The target was an ADP ribosyltransferase domain-containing protein from Planktothrix phage PaV-LD, and the binder was a 63-residue minibinder.

Target sequence: MLLKLIGDGTHEGMPKNAQEYYDMVTKSGGKITKEEAEGTIKAIEKWGFDSNYVRDVQKAGKSSQAEQYITDYINNSTPYKGELYRGLSIYMENPRDFIKVGQLLDNQGAHASWTSKPKVAEWFADEPDDYRYSVVIKSINNKTGASIRNIAEEWQGGFMGMEEVIVPKNAKHIVRSIKEIKKDVFFVEVEEV

Starting binder sequence: MRFFVGYLLIKPKIFKDGSILFKVLNVKDDKILRVHIKEEGDIYTITVYDEDDKVIAEKKFER

Here is the predicted structure of the unmutated complex.
């Protein structure tokens, strides 16, 4: 194990079902129907199995009802408080030119999955090879990411335990530090701006 | 590609020398294991590494 991190955030207060999501929106002065709340929970459950049905639509510059439901969920939710992590494999010829302090990172046109559990991010970061580098990113100032953890735990699907937070497609992060913790494995701290 | 077996989340990676590494996350206890399978001639070697990359089991099999 290369990282000895323990997450310190909490998912308390986030909705676990359609009724709680409806109540959260209504309490905040927003408006949705109960049918829209149910549809949102279903879209998030499917996202948990395979997020590409939404992310591919977004990358194509298109829209779908599920994409709109998940985007609305993010916008209607109190942002996750705590540290977030994301594991990536990066294909690049010059990794130091791509990842450097002060660089602005974007989500490349689609919502991104982060986790409150460092071990989940470590798992997602593929082992490095001749063509790819392994990166674990830590965000220390999340502003926009919305937790779906309680929905995943209530649903008891195969992605229980991931503690996922969805960060919206328009989120930007600035690189604050970079450390090579093992050959071709990088730990990067970012702040959402 | 990745898949679940019970509470284990598993993905393979194939290296240039043809060996395969399975990275295994147990989502109940947040432990990661690596299982490496390498063929050298007629002998398969399976090596299990713990979270600190320490070998905790190794076994060889002949085809």
């Amino acid at each position: 194990m290369l990282l000895k991190l323990i997450g310190d955030g909490t998912h308390e207060g986030m909705p676990k079902n359609a009724q709680e999501y409806y109540d959260m929106v209504t309490k905040s002065g927003g408006k949705i129907t109960k049918e829209e709340a149910e549809g949102t929970i279903k879209a998030i459950e499917k996202w948990g199995f395979d997020s590409n049905y939404v992310r591919d639509v977004q990358k194509a510059g298109k829209s779908s009802q599920a994409e709109q439901y998940i985007t609305d969920y993010i916008n209607n939710s109190t942002p996750y408080k705590g540290e977030l992590y994301r594991g990536l494999s990066i294909y690049m010829e010059n990794p130091r030119d791509f990842i450097k302090v002060g660089q602005l990172l974007d989500n490349q046109g689609a919502h991104a999955s982060w986790t409150s559990k460092p071990k989940v991010a470590e798992w997602f970061a593929d082992e490095p090879d001749d063509y790819r580098y392994s990166v674990v990113i830590k965000s220390i100032n999340n502003k926009t990411g919305a937790s779906i953890r309680n929905i995943a735990e209530e649903w008891q699907g195969g992605f229980m335990g991931m503690e996922e937070v969805i960060v919206p497609k328009n989120a930007k992060h600035i690189v604050r530090s970079i450390k090579e913790i093992k050959k071709d494995v990088f730990f990067v701290e970012v702040e959402e701006v | 590609m990745r898949f679940f077996v019970g509470y284990l989340l598993i993905k393979p990676k194939i290296f240039k020398d043809g060996s395969i590494l399975f990275k295994v996350l147990n989502v109940k206890d947040d432990k990661i294991l690596r299982v490496h399978i390498k063929e050298e001639g007629d002998i398969y070697t399976i090596t299990v590494y713990d979270e600190d990359d320490k070998v905790i089991a190794e076994k060889k099999f002949e085809r």

The site centred on a target helix bearing K119, V120, E122, W123 and F124, followed by an acidic loop from D126 to D130. Nearby lay R132 and a loop running from G157 to M162. The binder met this surface mainly with its strands. All structures and binding outcomes here came from a computer model, and none was measured. Each step made one or two swaps in the current lead, initially the starting binder, and was judged against it.

Step 1 swapped K to D at position 13, in the binder's second strand, and what this did to predicted binding was strengthen it. The lysine had formed a salt bridge with target D129 but sat near the positive R132. Aspartate paired with R132 instead and kept the hydrogen bond to the E127 backbone, while binder F15 gained contact with E127 and D129. These gains apparently outweighed having target D126 nearby. The variant became the current lead.

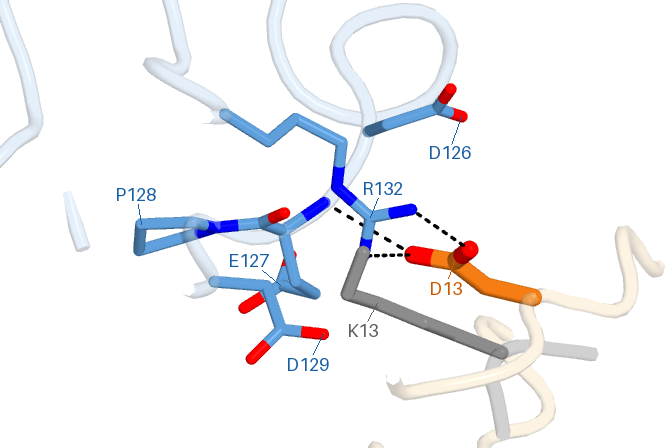
K to D at position 13 beside target D126, E127, D129 and R132, with the old side chain gray, the new one orange and target residues blue. The close-ups each come from a single predicted structure, whose polar contacts are dashed; the text follows the consensus of the predictions, so the two can differ.

Step 2, L to F at position 21 in the binder's third strand, left predicted binding about as it was. Leucine had rested against target E127, whereas phenylalanine found no lasting contact, and binder K23 lost its salt bridge to E127. Those contacts seemed dispensable in this variant. The lead was unchanged.

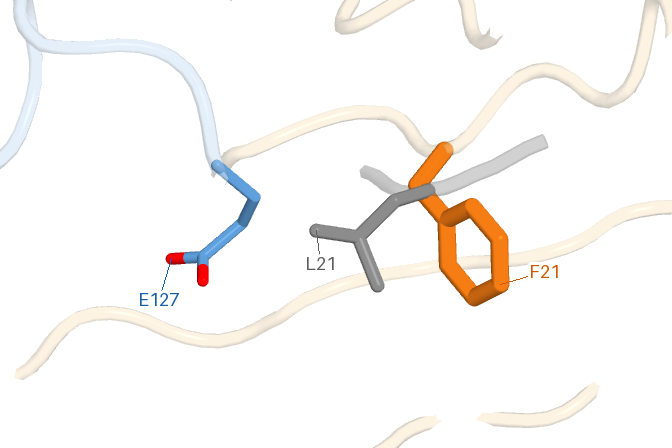
L to F at position 21, with target E127.

In step 3, F to L at position 15, in the second strand, left a much weaker binder by prediction. The ring had lain against target E127 and D129, but leucine touched P128 instead. Binder L9 and K11 also lost hydrogen bonds to target W123 and F124, respectively. A broad, flat side chain may help seat the whole strand along the acidic loop. The swap was dropped.

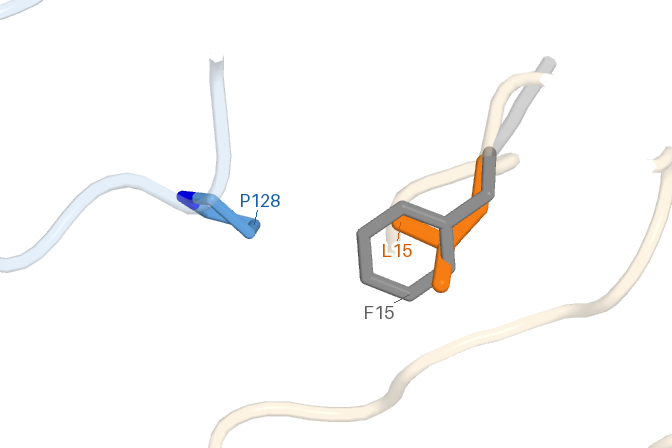
F to L at position 15 near target P128, with the old binder laid onto the new pose.

Step 4 combined K to L at position 23, in the third strand, with E to A at position 51, in a loop, and the pair strongly disfavored modelled binding. No reliable bound arrangement emerged. Binder K23 had hydrogen-bonded to the backbone of target E122, W123 and A125 and paired with E127, while binder E51 had paired with target K119. A lysine's positive tip suits the exposed carbonyls at a helix end, so its loss was a plausible cause, though the swaps were not separated. Neither was kept.

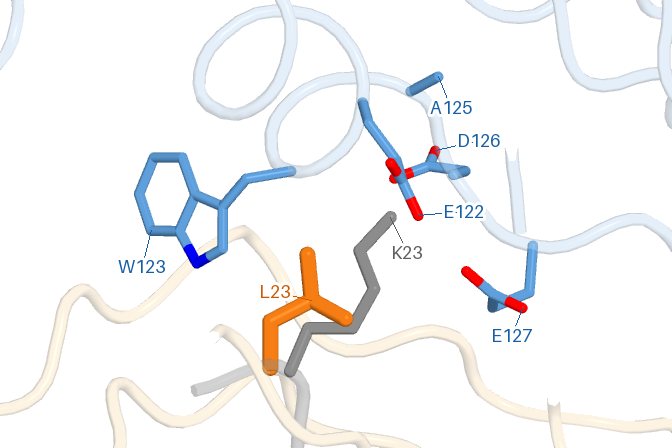
K to L at position 23 near target E122, W123, A125 and E127, with the variant laid onto the earlier pose.

For step 5, F to L at position 4 in the first strand with L to Y at position 21, the predicted binding call was a large loss. Position 4 still touched target F159, and the tyrosine added a hydrogen bond to E127. However, binder D13 lost its contacts with target D126 and the E127 backbone. A new hydrogen bond evidently did not guarantee a better interface, and both swaps were discarded.

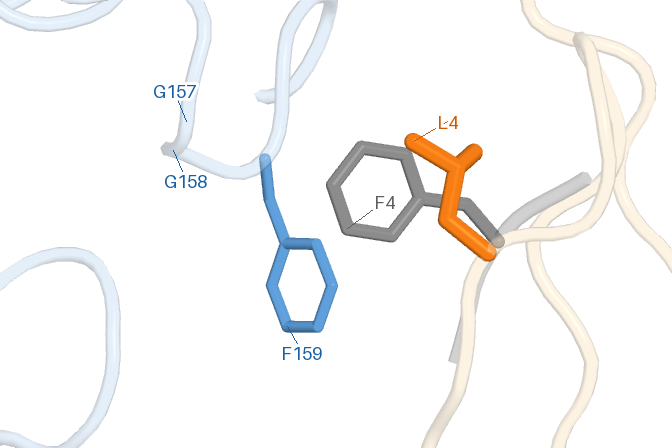
F to L at position 4, with target G157, G158 and F159.

Step 6 swapped L to I at position 25, in the third strand, and its effect on predicted binding was to weaken it sharply. Leucine had nestled against target V120 and W123, but the variant could not be placed with confidence. Isoleucine is similarly hydrophobic but branches closer to the backbone, suggesting that shape mattered here. Leucine stayed.

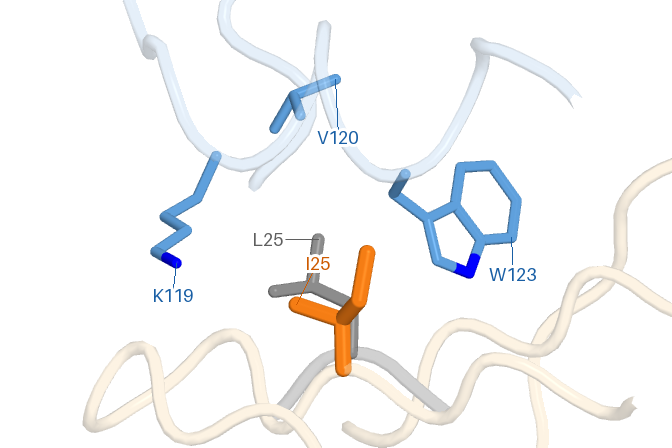
L to I at position 25 near target K119, V120 and W123, with the variant laid onto the earlier pose.

Step 7, L to H at position 9 in the binder's second strand, strengthened predicted binding. Histidine preserved leucine's packing against target W123 and M162 and its backbone hydrogen bond to W123, then added a hydrogen bond to the M160 backbone. A ring with polar nitrogens probably suited this boundary between greasy side chains and exposed backbone. Binder F4 also shifted from target F159 to G157. This became the current lead.

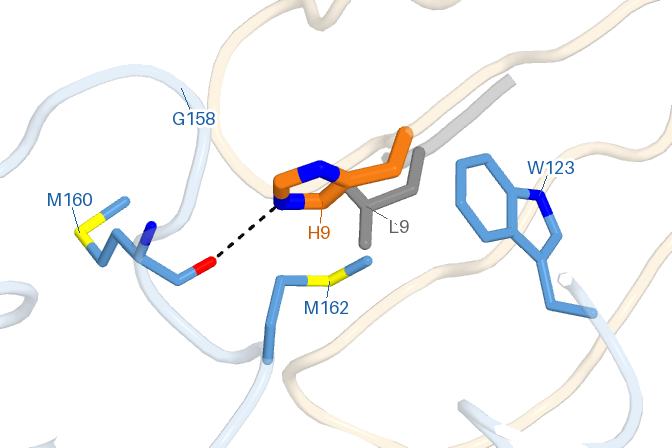
L to H at position 9, with target W123, G158, M160 and M162.

In step 8, L to Y at position 21 together with L to F at position 25 left a weaker binder in the model. Tyrosine kept the contact with target E127, and phenylalanine reached K119 and M162 as well as V120 and W123. Yet binder H9 lost its hydrogen bonds to W123 and M160. The larger ring may have nudged the neighbouring strand aside, although either swap could have contributed. Neither was carried forward.

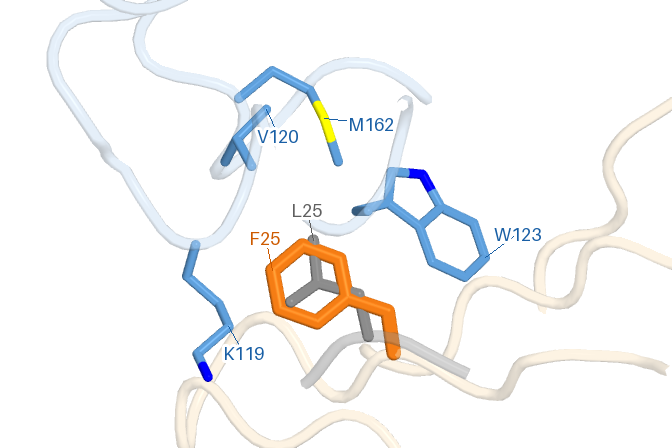
L to F at position 25, with target K119, V120, W123 and M162.

Step 9 paired F to L at position 4 with D to K at position 13, which disfavored predicted binding. Leucine only grazed the target's glycine-rich loop, where phenylalanine had packed. Lysine regained the D129 salt bridge but again faced R132, and binder I14 and K16 lost backbone hydrogen bonds to target R132 and D129. This agreed with step 1, though position 4 may have shared the blame. The lead stood.

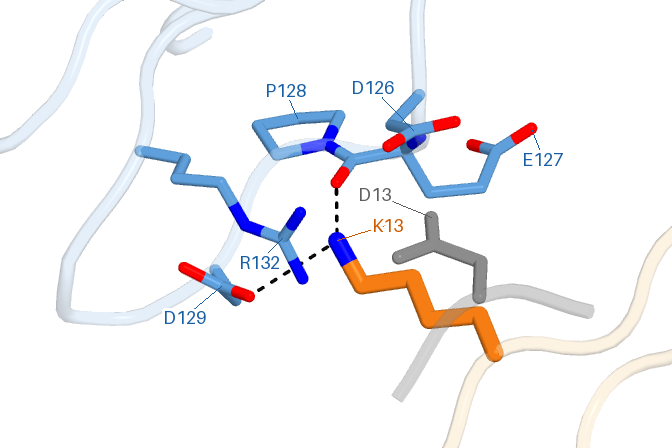
D to K at position 13, with target D126, E127, D129 and R132.

For step 10, L to D at position 25, the computed binding call was a large loss. The model found no dependable way to dock the variant. A short, charged side chain would cover target V120 and W123 poorly and be costly to bury, consistent with a need for well-fitted hydrophobic packing. The swap was rejected.

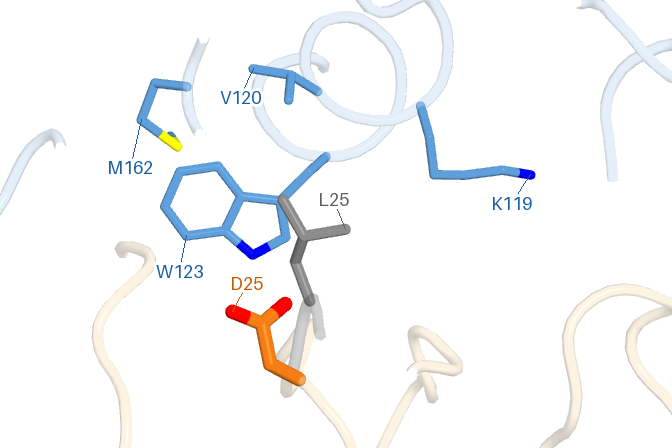
L to D at position 25 near target V120, W123 and M162, with the variant laid onto the earlier pose.

Step 11 swapped K to R at position 11, in the second strand, and E to D at position 51, and what the pair did to expected binding was strengthen it. Arginine kept lysine's salt bridge to target D126, its packing on W123 and its hydrogen bond to the F124 backbone. It added a hydrogen bond to the W123 backbone and contact with F124. Binder D51 retained the salt bridge to target K119. Arginine's broad tip offered a likely explanation, but neither swap was tested alone. Both entered the current lead.

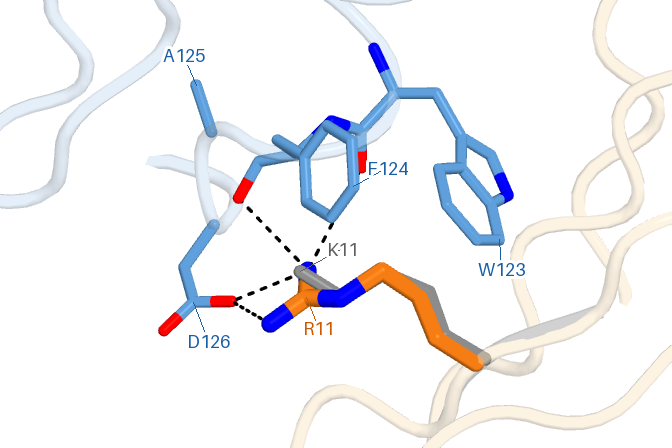
K to R at position 11, with target W123, F124, A125 and D126.

Step 12, L to K at position 25 with D to R at position 30 in the binder's fourth strand, greatly weakened predicted binding. No trustworthy complex resulted. Binder L25 had covered target V120, W123 and M162, while D30 had paired with K117 and touched K119. One swap put charge on a hydrophobic patch and the other set a positive group near lysines, so either could have been damaging. Both were dropped.

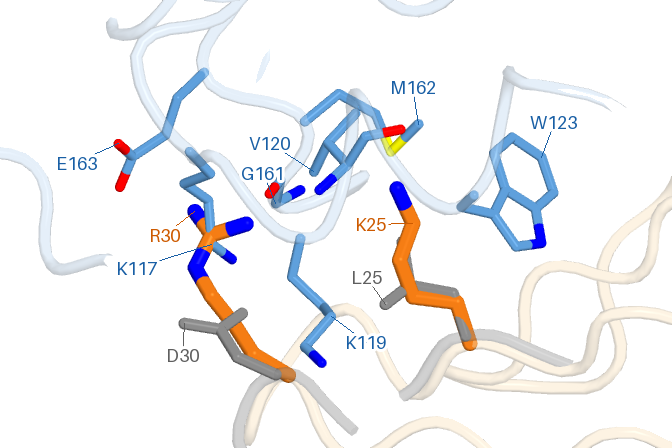
L to K at position 25 and D to R at position 30 near target K117, K119, V120 and W123, with the variant laid onto the earlier pose.

In step 13, F to W at position 4 left an about equally good binder by prediction. Tryptophan kept the contact with target G157 and reached G158 and F49. There appeared to be room for a larger ring but little reward for it, and the lead kept phenylalanine.

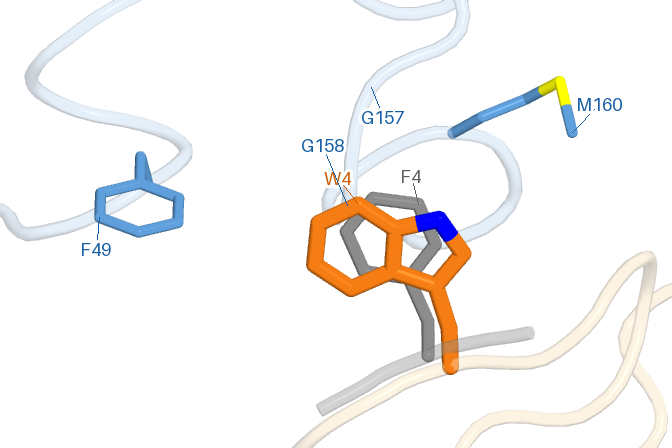
F to W at position 4, with target F49, G157, G158 and M160.

Step 14, D to N at position 13, had a roughly neutral influence on modelled binding. Asparagine gave up the salt bridge to target R132, but it hydrogen-bonded to D126, kept the bond to the E127 backbone and removed a negative charge near those acids. The trade seemed even, suggesting that step 1 had owed something to simply removing lysine. Aspartate stayed.

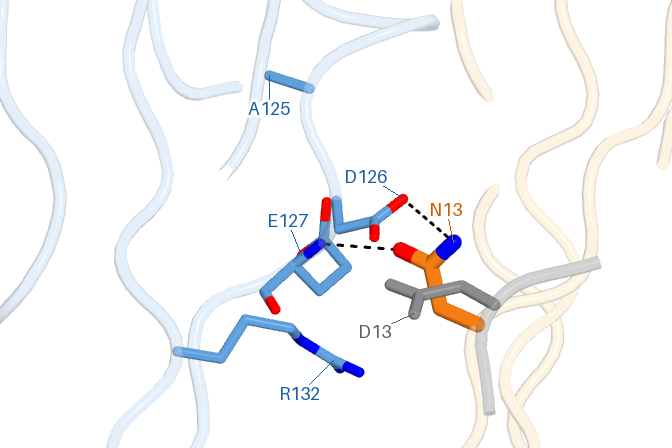
D to N at position 13, with target D126, E127 and R132.

For step 15, V to S at position 27 in a binder loop, the predicted binding call was a large loss. Valine had sat against target G161, and with serine the binder's placement became uncertain. That small contact hardly explained so large an effect, though valine may also have supported the binder's own loop. The swap was not kept.

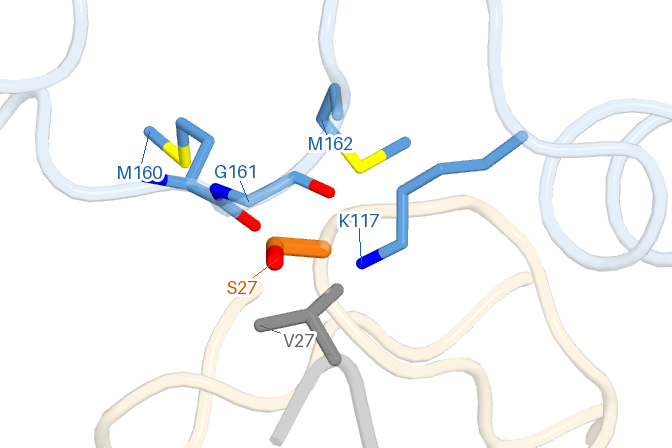
V to S at position 27 near target M160, G161 and M162, with the variant laid onto the earlier pose.

Step 16 swapped G to D at position 6 and K to H at position 16, both in loops, and their effect on predicted binding was to weaken it severely. The model gave no convincing complex. Binder G6 had no regular target contact, and K16 had used its backbone to bond to target D129, so the contacts did not explain the result. Losing glycine may have strained a turn. The lead remained.

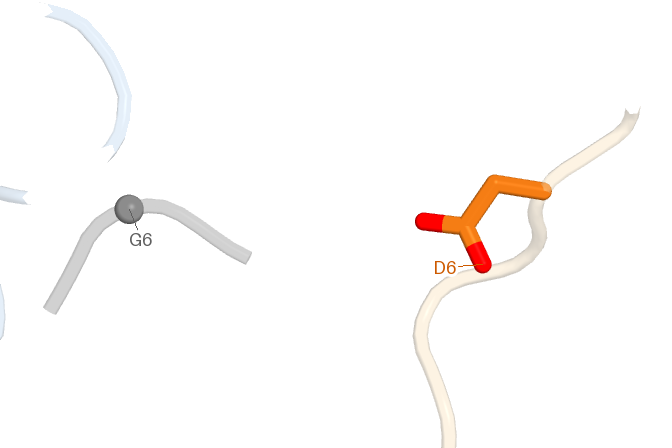
G to D at position 6, with the variant laid onto the earlier pose and no target residue close enough to draw.

Step 17, Y to T at position 7 in a binder loop, left predicted binding essentially unchanged. Neither residue touched the target consistently, which probably accounted for the tolerance. Tyrosine was retained.

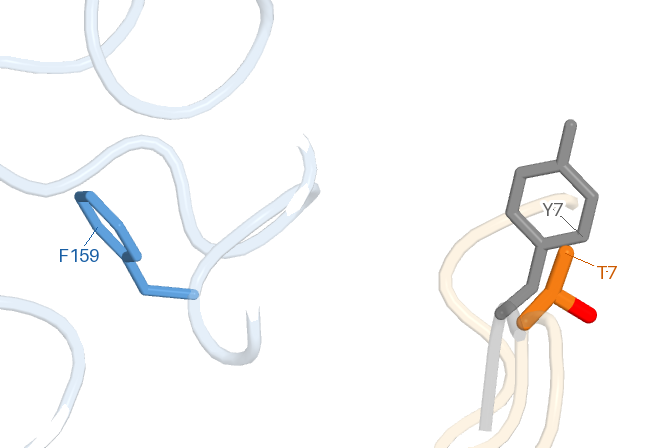
Y to T at position 7, with target F159.

In step 18, F to Y at position 15 left a binder predicted to be about as good. Tyrosine lay against target E127 and D129 just as phenylalanine had. Alongside step 3, this suggested that the aromatic ring mattered and a hydroxyl added little. The lead was unchanged.

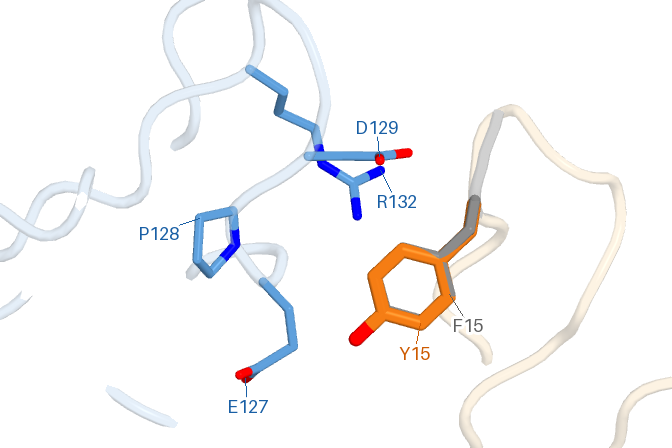
F to Y at position 15, with target E127, P128, D129 and R132.

The best design overall was therefore the lead from step 11. It carried L to H at position 9, K to R at position 11, K to D at position 13 and E to D at position 51. Its interface was confidently modelled, and its predicted binding was far better than the start's.

Final binder sequence: MRFFVGYLHIRPDIFKDGSILFKVLNVKDDKILRVHIKEEGDIYTITVYDDDDKVIAEKKFER

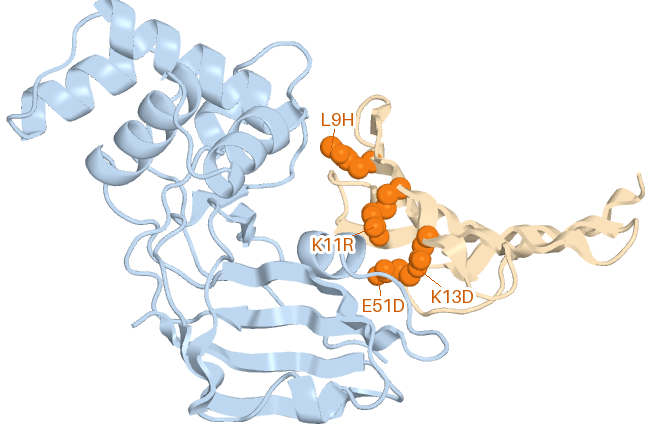
The whole final complex, with the target pale blue, the binder pale orange and side chains that differ from the start shown as orange spheres.

For this target, the predictions favored a binder that surrounds W123 with fitted packing and hydrogen bonds to the nearby backbone. On the binder, that meant leucine at position 25 against target V120, W123 and M162, histidine at position 9 reaching the M160 backbone, and valine at position 27 against G161. Arginine at position 11 and lysine at position 23 met the helix end and paired with target D126 and E127, though each was changed only alongside another swap.

Along the acidic loop, the predictions favored aspartate or asparagine at binder position 13 and an aromatic ring at position 15. Acids at binder positions 30 and 51 complemented target K117 and K119, with their individual worth untested. Position 4 accepted either phenylalanine or tryptophan, and position 7 tolerated threonine.

The predictions argued against lysine at position 13 beside target R132, leucine at position 15, serine at position 27, and either charge or isoleucine at position 25. They also counselled caution with leucine at position 4, tyrosine at position 21, phenylalanine at position 25 and changes at positions 6 and 16, all of which were tried only in paired swaps that lowered predicted binding.